The starting design was a 114-residue nanobody (VHH) against a YCII-related domain-containing protein from Mobilicoccus. It had no well-defined position on the target, so none of its contacts could be assigned with confidence.

Target sequence: MAFYVVTYHYRADPRIDEVRPRHREFLATLVERGVLRASGPLVGVEKPAAVLVCEAESAEAVETALADDPFRTEGILERSEITEWNPVIGVFAS

Starting nanobody: DVQLQESGGGLVQAGGSLRLSCAASGSIDDFLLAGWWRQAPGKEREFVARIFASATTYLADSVKGRFTISIDSAENTLALQMNRLKPEDTAVYYCFALLNRKYWGQGTQVTVSS

The predicted pose of the binder on its target:
Amino acid sequence: MAFYVVTYHYRADPRIDEVRPRHREFLATLVERGVLRASGPLVGVEKPAAVLVCEAESAEAVETALADDPFRTEGILERSEITEWNPVIGVFAS
Amino acid sequence: DVQLQESGGGLVQAGGSLRLSCAASGSIDDFLLAGWWRQAPGKEREFVARIFASATTYLADSVKGRFTISIDSAENTLALQMNRLKPEDTAVYYCFALLNRKYWGQGTQVTVSS
């Protein structure tokens, strides 16, 4: 098990508010499963983006877990990145 | 802070029914999902049922057709109706709710005798 920081970069798409409730319900299932540890929008950025903190066996497991996110399946995301993260200090540190 | 309290557990004969209730100390109108998990002795906690704020429900395959989940926003309660109970349904049943984070109840014992 390792931590991953996922960054979502949103298109300027008027449908985002319409899709957001289904996206939130999807993410809630990942919280329930212990895959999603934290999520939220970036503040003060030029283009809308969000960060998700995931815990999984691999980056591929994170990609699989996020594959059915309505933001991804509805084409809301311009792109996303997954980077392995070592939480050395704080509430996620072991 | 939200506190969850289960009730309605107990001992029941196989084929019988029980209704579990989960009362919340704060409003659950802002919840993303709520539901029930259960844990049998020596096993990991397993999913039973969930209900989303949209009122969409999901049940585990092992209980589908026998259990029903519902929420009463006015009474601030989550319910699990359990019908045609089997000995393998014996477990501690935990209520949970996800708002800004996950909240768990203390659990209620359900024992199904053959």
């Amino acid at each position: 098990m390792a931590f991953y920081v996922v960054t979502y970069h949103y298109r300027a798409d008027p449908r985002i508010d319409e899709v957001r409730p289904r996206h939130r319900e999807f993410l809630a299932t990942l919280v329930e499963r212990g895959v999603l540890r934290a999520s939220g929008p970036l503040v003060g950025v030029e283009k809308p983006a969000a960060v998700l903190v995931c815990e999984a066996e691999s980056a591929e497991a994170v990609e699989t877990a996020l594959a059915d996110d309505p933001f991804r399946t509805e084409g809301i995301l311009e792109r996303s990145e997954i980077t392995e993260w070592n939480p050395v200090i704080g509430v996620f540190a072991s | 802070d939200v506190q969850l309290q289960e009730s309605g557990g107990g001992l029941v004969q196989a084929g019988g029914s029980l209704r579990l209730s989960c009362a919340a100390s704060g409003s659950i109108d802002d919840f993303l999902l709520a539901g029930w998990w259960r844990q049998a002795p020596g096993k990991e906690r397993e999913f039973v049922a969930r209900i989303f704020a949209s009122a969409t429900t999901y049940l585990a395959d092992s209980v589908k057709g026998r259990f029903t989940i519902s929420i009463d926003s006015a009474e601030n309660t989550l319910a699990l109706q359990m019908n045609r109970l089997k000995p393998e349904d014996t477990a501690v049943y935990y209520c949970f709710a996800l708002l800004n984070r996950k909240y768990w109840g203390q659990g209620t014992q359900v024992t199904v005798s053959s």

All structures and outcomes here were computed from predicted complexes and their interfaces, and none was measured. Numbering runs sequentially along each chain and follows no antibody scheme. Every edit was made in the binder.

## Candidate 1

With leucine 33 to phenylalanine in CDR1 and phenylalanine 96 to leucine in CDR3, the binder was predicted to grip the target worse than the starting design did. The edits exchanged an aliphatic and an aromatic side chain between two loops. Neither design could be placed reliably, so contacts could not explain the decline, and both edits were dropped.

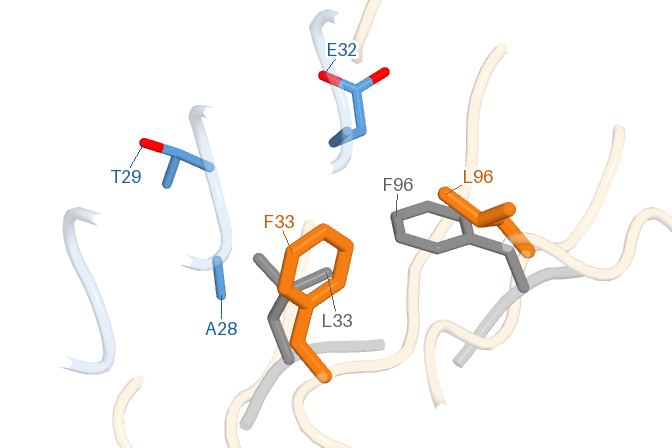
Leucine 33 to phenylalanine and phenylalanine 96 to leucine, with old side chains in gray, new ones in orange and target Ala28, Thr29 and Glu32 in blue. The close-ups each come from a single predicted structure, whose polar contacts are dashed; only those that persist from model to model count as bonds in the text.

## Candidate 2

With alanine 55 to glycine and threonine 56 to arginine installed in CDR2, the nanobody was expected to be a superior binder. It now had a defined position, in which its Arg56 formed a salt bridge with Glu25 on a target helix. Binder Gly55 made no consistent contact. The charge pairing probably helped, although glycine may also have let the loop turn more easily. Both edits were kept.

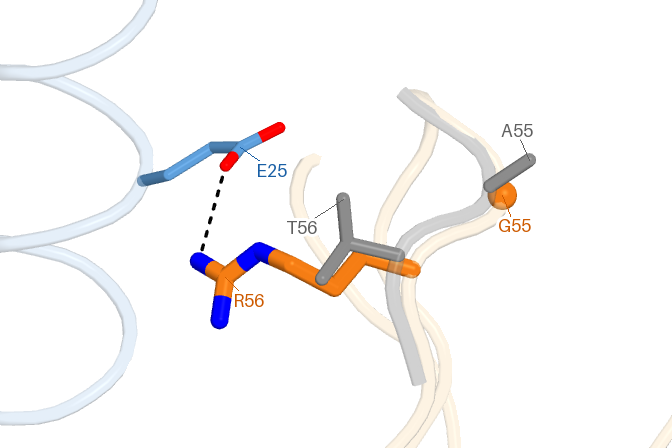
Threonine 56 to arginine and alanine 55 to glycine, with target Glu25.

## Candidate 3

Phenylalanine 52 to arginine in CDR2 and lysine 102 to tryptophan in CDR3 rendered the binder far less potent in the prediction than the best design so far. Binder Phe52 had rested against target Glu25 and Thr29, while binder Lys102 had touched target Val31 and hydrogen-bonded to its backbone. The variant had no reliable placement. Losing the ring or crowding the CDR3 contact could each have been responsible, and neither edit was retained.

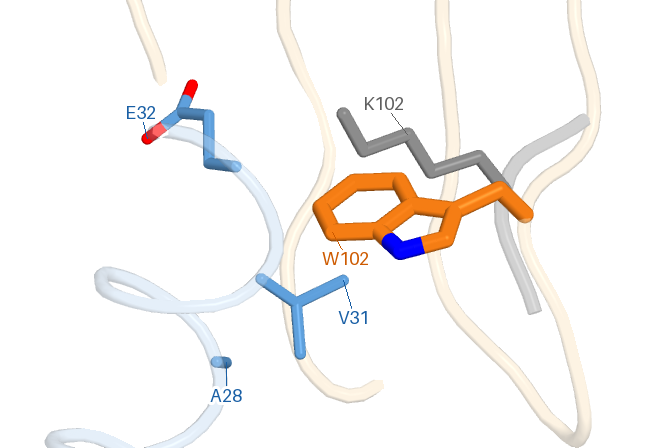
Lysine 102 to tryptophan, laid onto the earlier design's pose, with target Ala28, Val31 and Glu32.

## Candidate 4

Modelled engagement of the target intensified with leucine 32 to isoleucine in CDR1 and leucine 98 to valine in CDR3. Binder Ile32 kept leucine's contact with target Ala28 and added Glu25, while binder Val98 kept target Ala28 and Val31 and added Glu32. Elsewhere, binder Leu33 reached target Thr29, though binder Ser54 lost its hydrogen bond to target Glu25 and binder Lys102 left target Val31. Both new side chains branch close to the backbone, which may have suited the helix surface. They went forward together.

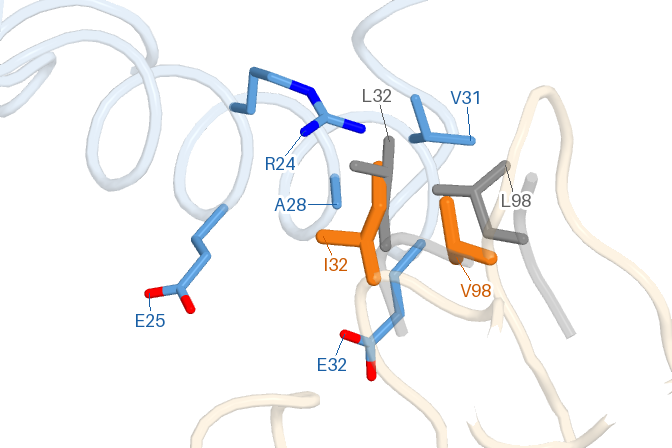
Leucine 98 to valine and leucine 32 to isoleucine, with target Arg24, Glu25, Ala28, Val31 and Glu32.

## Candidate 5

The complex carrying serine 54 to aspartate in CDR2 and arginine 101 to tyrosine in CDR3 was computed to be about as tight as that of the best design so far. Binder Ser54 had only grazed target Glu25, and aspartate put a like charge beside it. Binder Arg101 had brushed target Val31, whereas tyrosine found no lasting contact. The contacts did not explain why the likely repulsion was tolerated. Neither edit was kept.

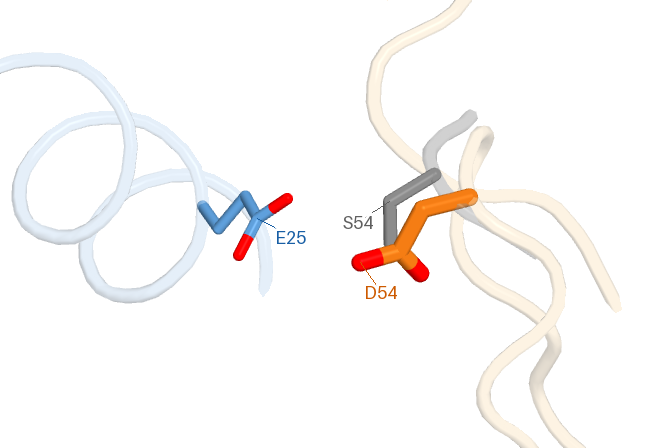
Serine 54 to aspartate, with target Glu25.

## Candidate 6

With leucine 33 to tyrosine in CDR1, the binder's predicted grip was far worse. Leucine had fitted against target Ala28 and Thr29, but with tyrosine the nanobody could no longer be positioned confidently. Alanine's small side chain lets a partner approach closely, which probably left too little room for a rigid ring tipped with a hydroxyl. Leucine stayed.

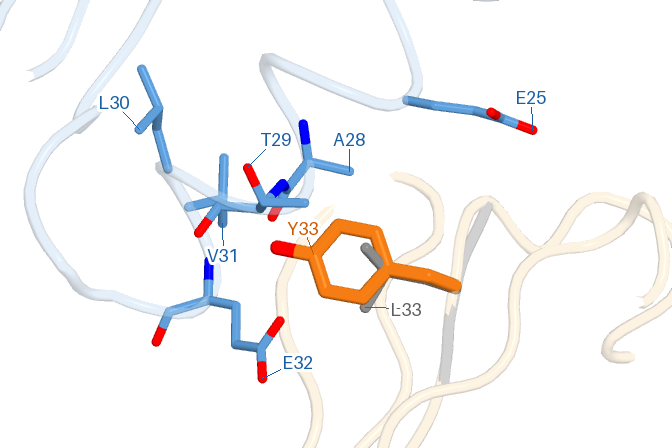
Leucine 33 to tyrosine, laid onto the earlier design's pose, with target residues including Ala28, Thr29 and Glu32.

## Candidate 7

Once leucine 33 to proline in CDR1 and arginine 50 to valine in CDR2 were installed, the model gave a far inferior binder. Binder Leu33 had covered target Ala28 and Thr29, and binder Arg50 had made a salt bridge with target Glu32. No dependable arrangement remained. Valine cannot supply that charge, and proline may have distorted the backbone, but their effects could not be separated. Both were discarded.

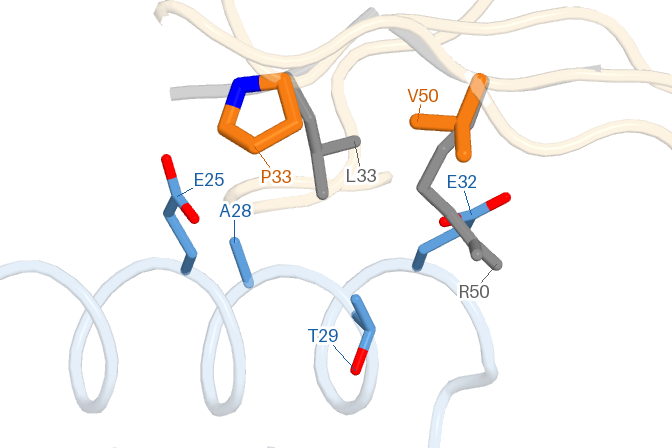
Leucine 33 to proline and arginine 50 to valine, laid onto the earlier design's pose, with target Glu25, Ala28, Thr29 and Glu32.

## Candidate 8

Phenylalanine 52 to asparagine in CDR2 and arginine 101 to glutamine in CDR3 sharply reduced predicted binding potency and left the nanobody's placement uncertain. Binder Arg101 had scarcely reached target Val31, whereas binder Phe52 had lain against target Glu25 and Thr29. Replacing that broad ring with a small polar amide was therefore the likelier cause, though it was not tested alone. Neither edit went forward.

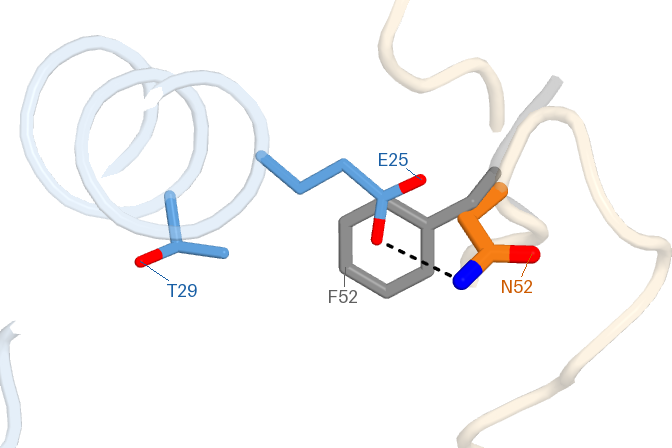
Phenylalanine 52 to asparagine, with target Glu25 and Thr29.

## Candidate 9

Computed engagement of the target strengthened with lysine 102 to leucine in CDR3. Lysine had leaned on target Glu32 and hydrogen-bonded to its backbone, while leucine only skimmed target Val31 and Glu32. Contacts alone did not account for the gain. One possibility is that leucine avoided the cost of stripping water from a charged group near the target's nonpolar Val31. This became the best design so far.

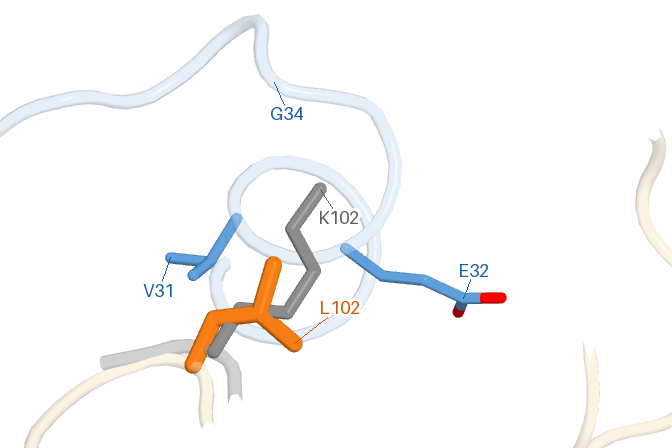
Lysine 102 to leucine, with target Val31, Glu32 and Gly34.

## Candidate 10

The variant with serine 54 to tyrosine in CDR2 and valine 98 to asparagine in CDR3 was predicted to bind far less tightly than the best design so far. Binder Ser54 had lightly touched target Glu25, and binder Val98 had sat against target Ala28 and Val31. The variant lacked a trustworthy position. Asparagine was plausibly a poor match for that nonpolar patch, but tyrosine's bulk may also have interfered. Both edits were dropped.

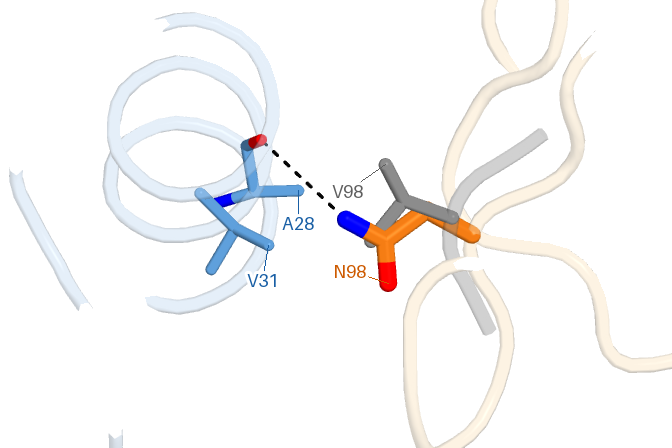
Valine 98 to asparagine, with target Ala28 and Val31.

## Candidate 11

With leucine 33 to valine in CDR1, the modelled binder gripped the target better. Valine kept the contact with target Ala28 and gave up Thr29. Around it, binder Trp37 in the framework gained packing against target Arg33, binder Arg50 against target Thr29, and binder Leu102 against target Glu32. The shorter side chain seemingly allowed its neighbours to settle onto the helix. The edit was carried forward.

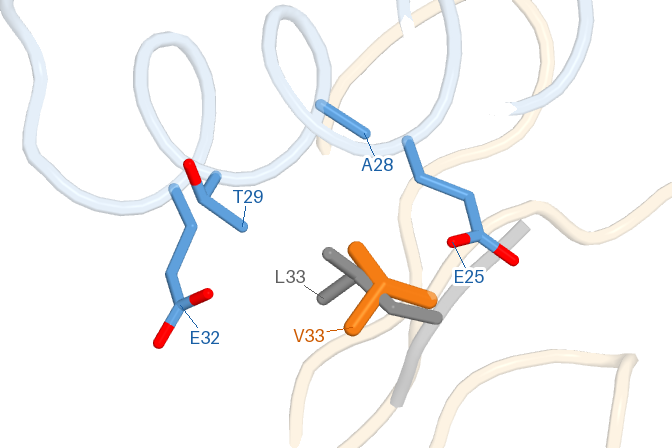
Leucine 33 to valine, with target Glu25, Ala28, Thr29 and Glu32.

## Candidate 12

With arginine 50 to tryptophan installed in CDR2, the nanobody was expected to be a far inferior binder. Tryptophan still met target Thr29 but could not replace arginine's salt bridge with target Glu32. Binder Trp37 also lost target Arg33, and binder Leu102 lost target Val31. This single edit suggested that the site needed arginine's charge, its slender shape or both, and arginine was retained.

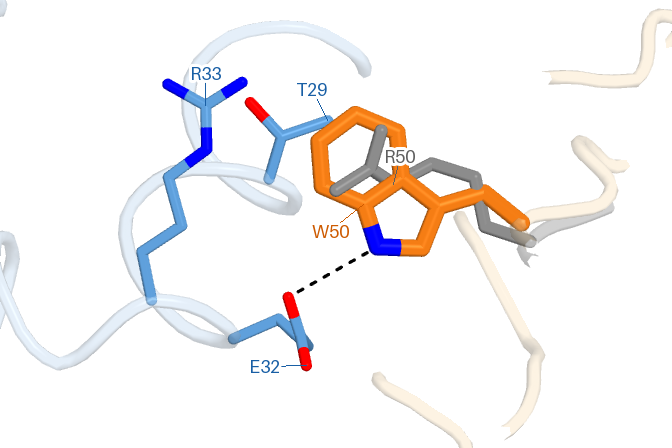
Arginine 50 to tryptophan, with target Thr29, Glu32 and Arg33.

## Candidate 13

Valine 33 to leucine in CDR1 and tyrosine 58 to glutamate in CDR2 left predicted potency about the same. The restored leucine touched target Thr29 as well as Ala28, while neither side chain at binder position 58 made steady contact. Binder Ser54 gained a hydrogen bond to target Glu25, but binder Trp37, Arg50 and Leu102 lost target Arg33, Thr29 and Val31, respectively. Since valine had outperformed leucine, glutamate may have offset the reversal. The pair was not adopted.

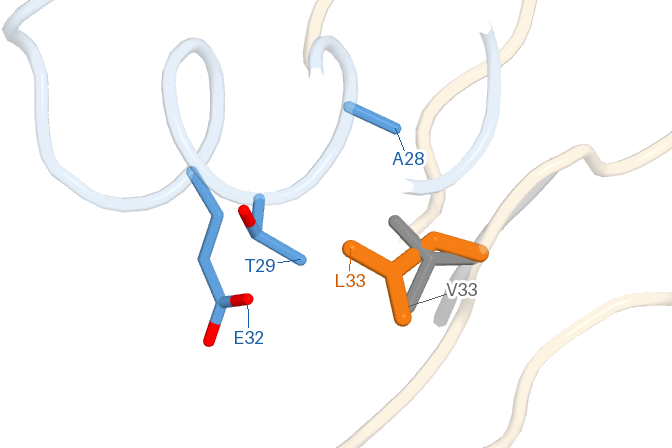
Valine 33 to leucine, with target Ala28, Thr29 and Glu32.

## Candidate 14

Modelled engagement persisted essentially unchanged with alanine 34 to methionine in CDR1. Neither side chain consistently reached the target, which may be why the extra bulk mattered little. Binder Trp37 lost its packing against target Glu32 without evident cost. The best design so far kept its alanine.

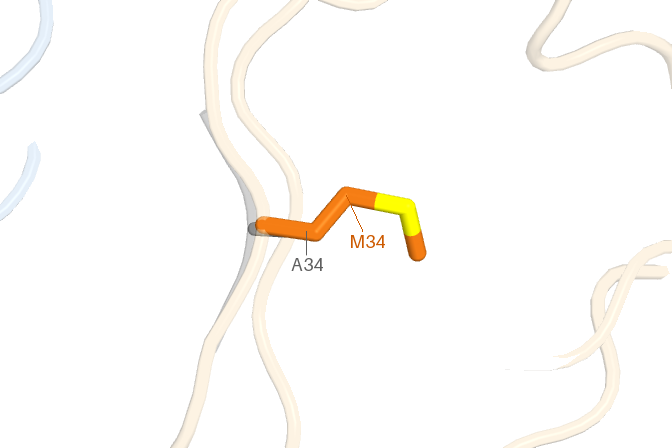
Alanine 34 to methionine, with no target residue close enough to be drawn.

## Candidate 15

The complex combining alanine 34 to methionine in CDR1 with tyrosine 58 to glutamate in CDR2 was computed to be tighter than that of the best design so far. Neither position made steady target contact before or after. Binder Trp37 again lost its packing against target Glu32, but binder Ser54 gained a hydrogen bond to target Glu25. Methionine alone had been neutral, and this bond appeared in both candidates carrying binder Glu58, so glutamate may have helped indirectly by adjusting CDR2. Whether it needed methionine remained unknown. Both edits were kept.

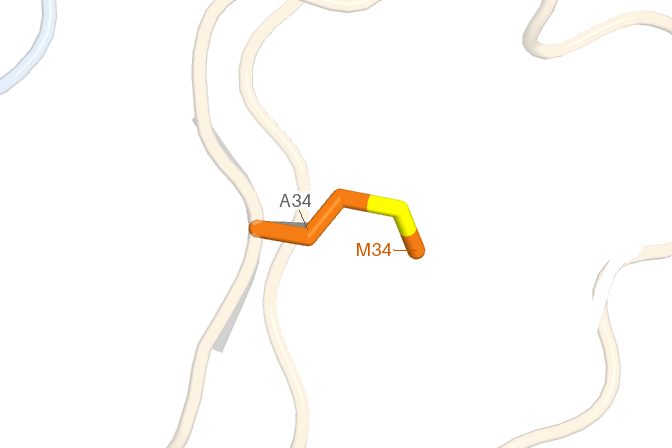
Alanine 34 to methionine, with no target residue near enough to appear.

## Candidate 16

With isoleucine 32 to alanine in CDR1, the binder was predicted to grip far worse. Isoleucine had spanned target Arg24, Glu25 and Ala28, whereas alanine hardly reached Ala28. Binder Trp37 shifted its packing from target Arg33 to Glu32, which binder Val98 also picked up. Those contacts apparently could not replace a side chain large enough to cover a turn of the helix. Isoleucine stayed.

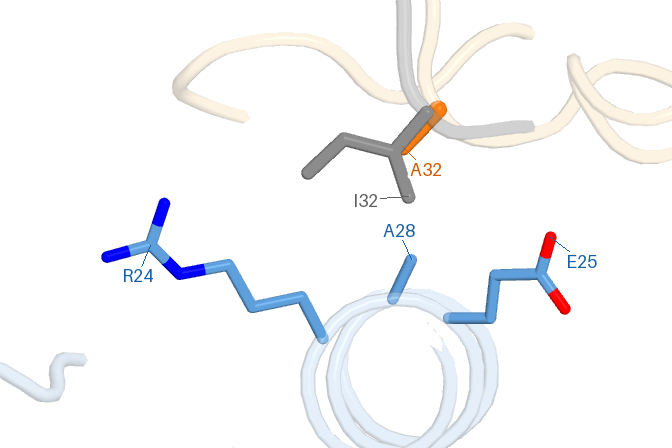
Isoleucine 32 to alanine, with target Arg24, Glu25 and Ala28.

## Candidate 17

Installing isoleucine 32 to leucine in CDR1 and phenylalanine 52 to isoleucine in CDR2 gave an inferior binder in the prediction. Binder Leu32 held target Arg24 and Ala28 but lost Glu25, and binder Ile52 held target Glu25 but lost Thr29. Binder Arg50 also left target Thr29, binder Trp37 moved its packing from target Arg33 to Glu32, and binder Ser54's hydrogen bond to target Glu25 gave way to a backbone one. Both replacements were hydrophobic, so shape probably mattered. Neither was kept.

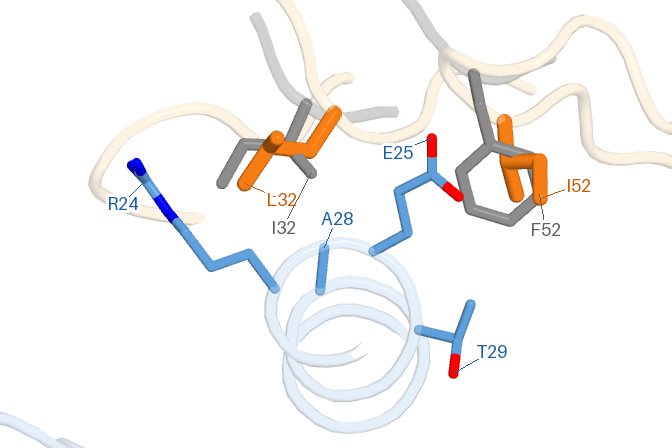
Isoleucine 32 to leucine and phenylalanine 52 to isoleucine, with target Arg24, Glu25, Ala28 and Thr29.

## Candidate 18

Valine 33 to methionine in CDR1 lowered the binder's computed potency. Valine had touched only target Ala28, while methionine extended to Thr29 and Glu32 as well. Binder Trp37 again traded packing against target Arg33 for Glu32. Although the longer side chain reached more of the target, it probably disturbed the fit of its neighbours. Valine was retained.

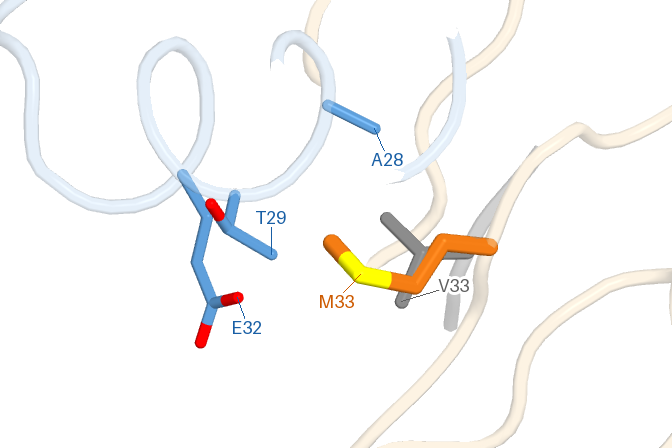
Valine 33 to methionine, with target Ala28, Thr29 and Glu32.

## What the predictions favored

Candidate 15 was the best design overall, with a confidently modelled interface and far better predicted binding than the start. It carried Ile32, Val33, Met34, Gly55, Arg56, Glu58, Val98 and Leu102 in place of the starting residues.

Final nanobody: DVQLQESGGGLVQAGGSLRLSCAASGSIDDFIVMGWWRQAPGKEREFVARIFASGRTELADSVKGRFTISIDSAENTLALQMNRLKPEDTAVYYCFAVLNRLYWGQGTQVTVSS

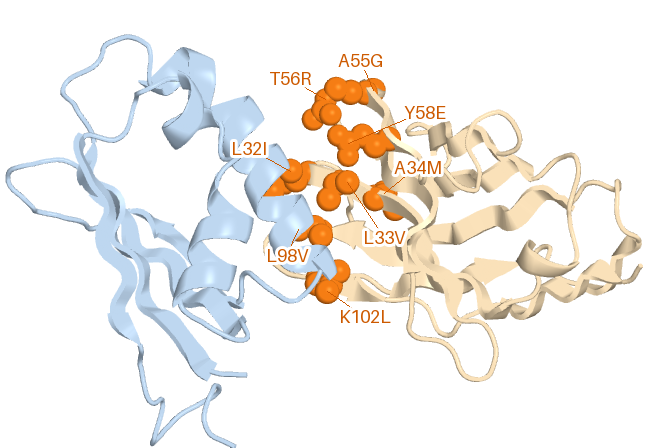
The whole final complex, with the target in pale blue, the binder in pale orange and side chains that differ from the start as orange spheres.

The predictions favored a binder that covered the target's helical face from Arg24 to Arg33 with closely fitted nonpolar side chains. Target Ala28 was met by the beta-branched binder residues Ile32, Val33 and Val98, target Val31 by binder Val98 and Leu102, and target Glu25 and Thr29 by the ring of binder Phe52.

Around that patch, they favored an arginine and a hydrogen-bond partner for each glutamate: binder Arg56 and Ser54 for target Glu25, and binder Arg50 and Trp37 for target Glu32. Binder Phe96 and Trp37 added aromatic packing against target Glu32 and Arg33, respectively. Binder Met34 and Glu58 helped together without steady contact of their own.

On the binder, the predictions argued against long or aromatic side chains at position 33, alanine at 32 and tryptophan at 50, and they preferred leucine to lysine at 102. Giving up the ring at 52 or placing a polar residue at 98 also looked best avoided, although that evidence came only from paired edits.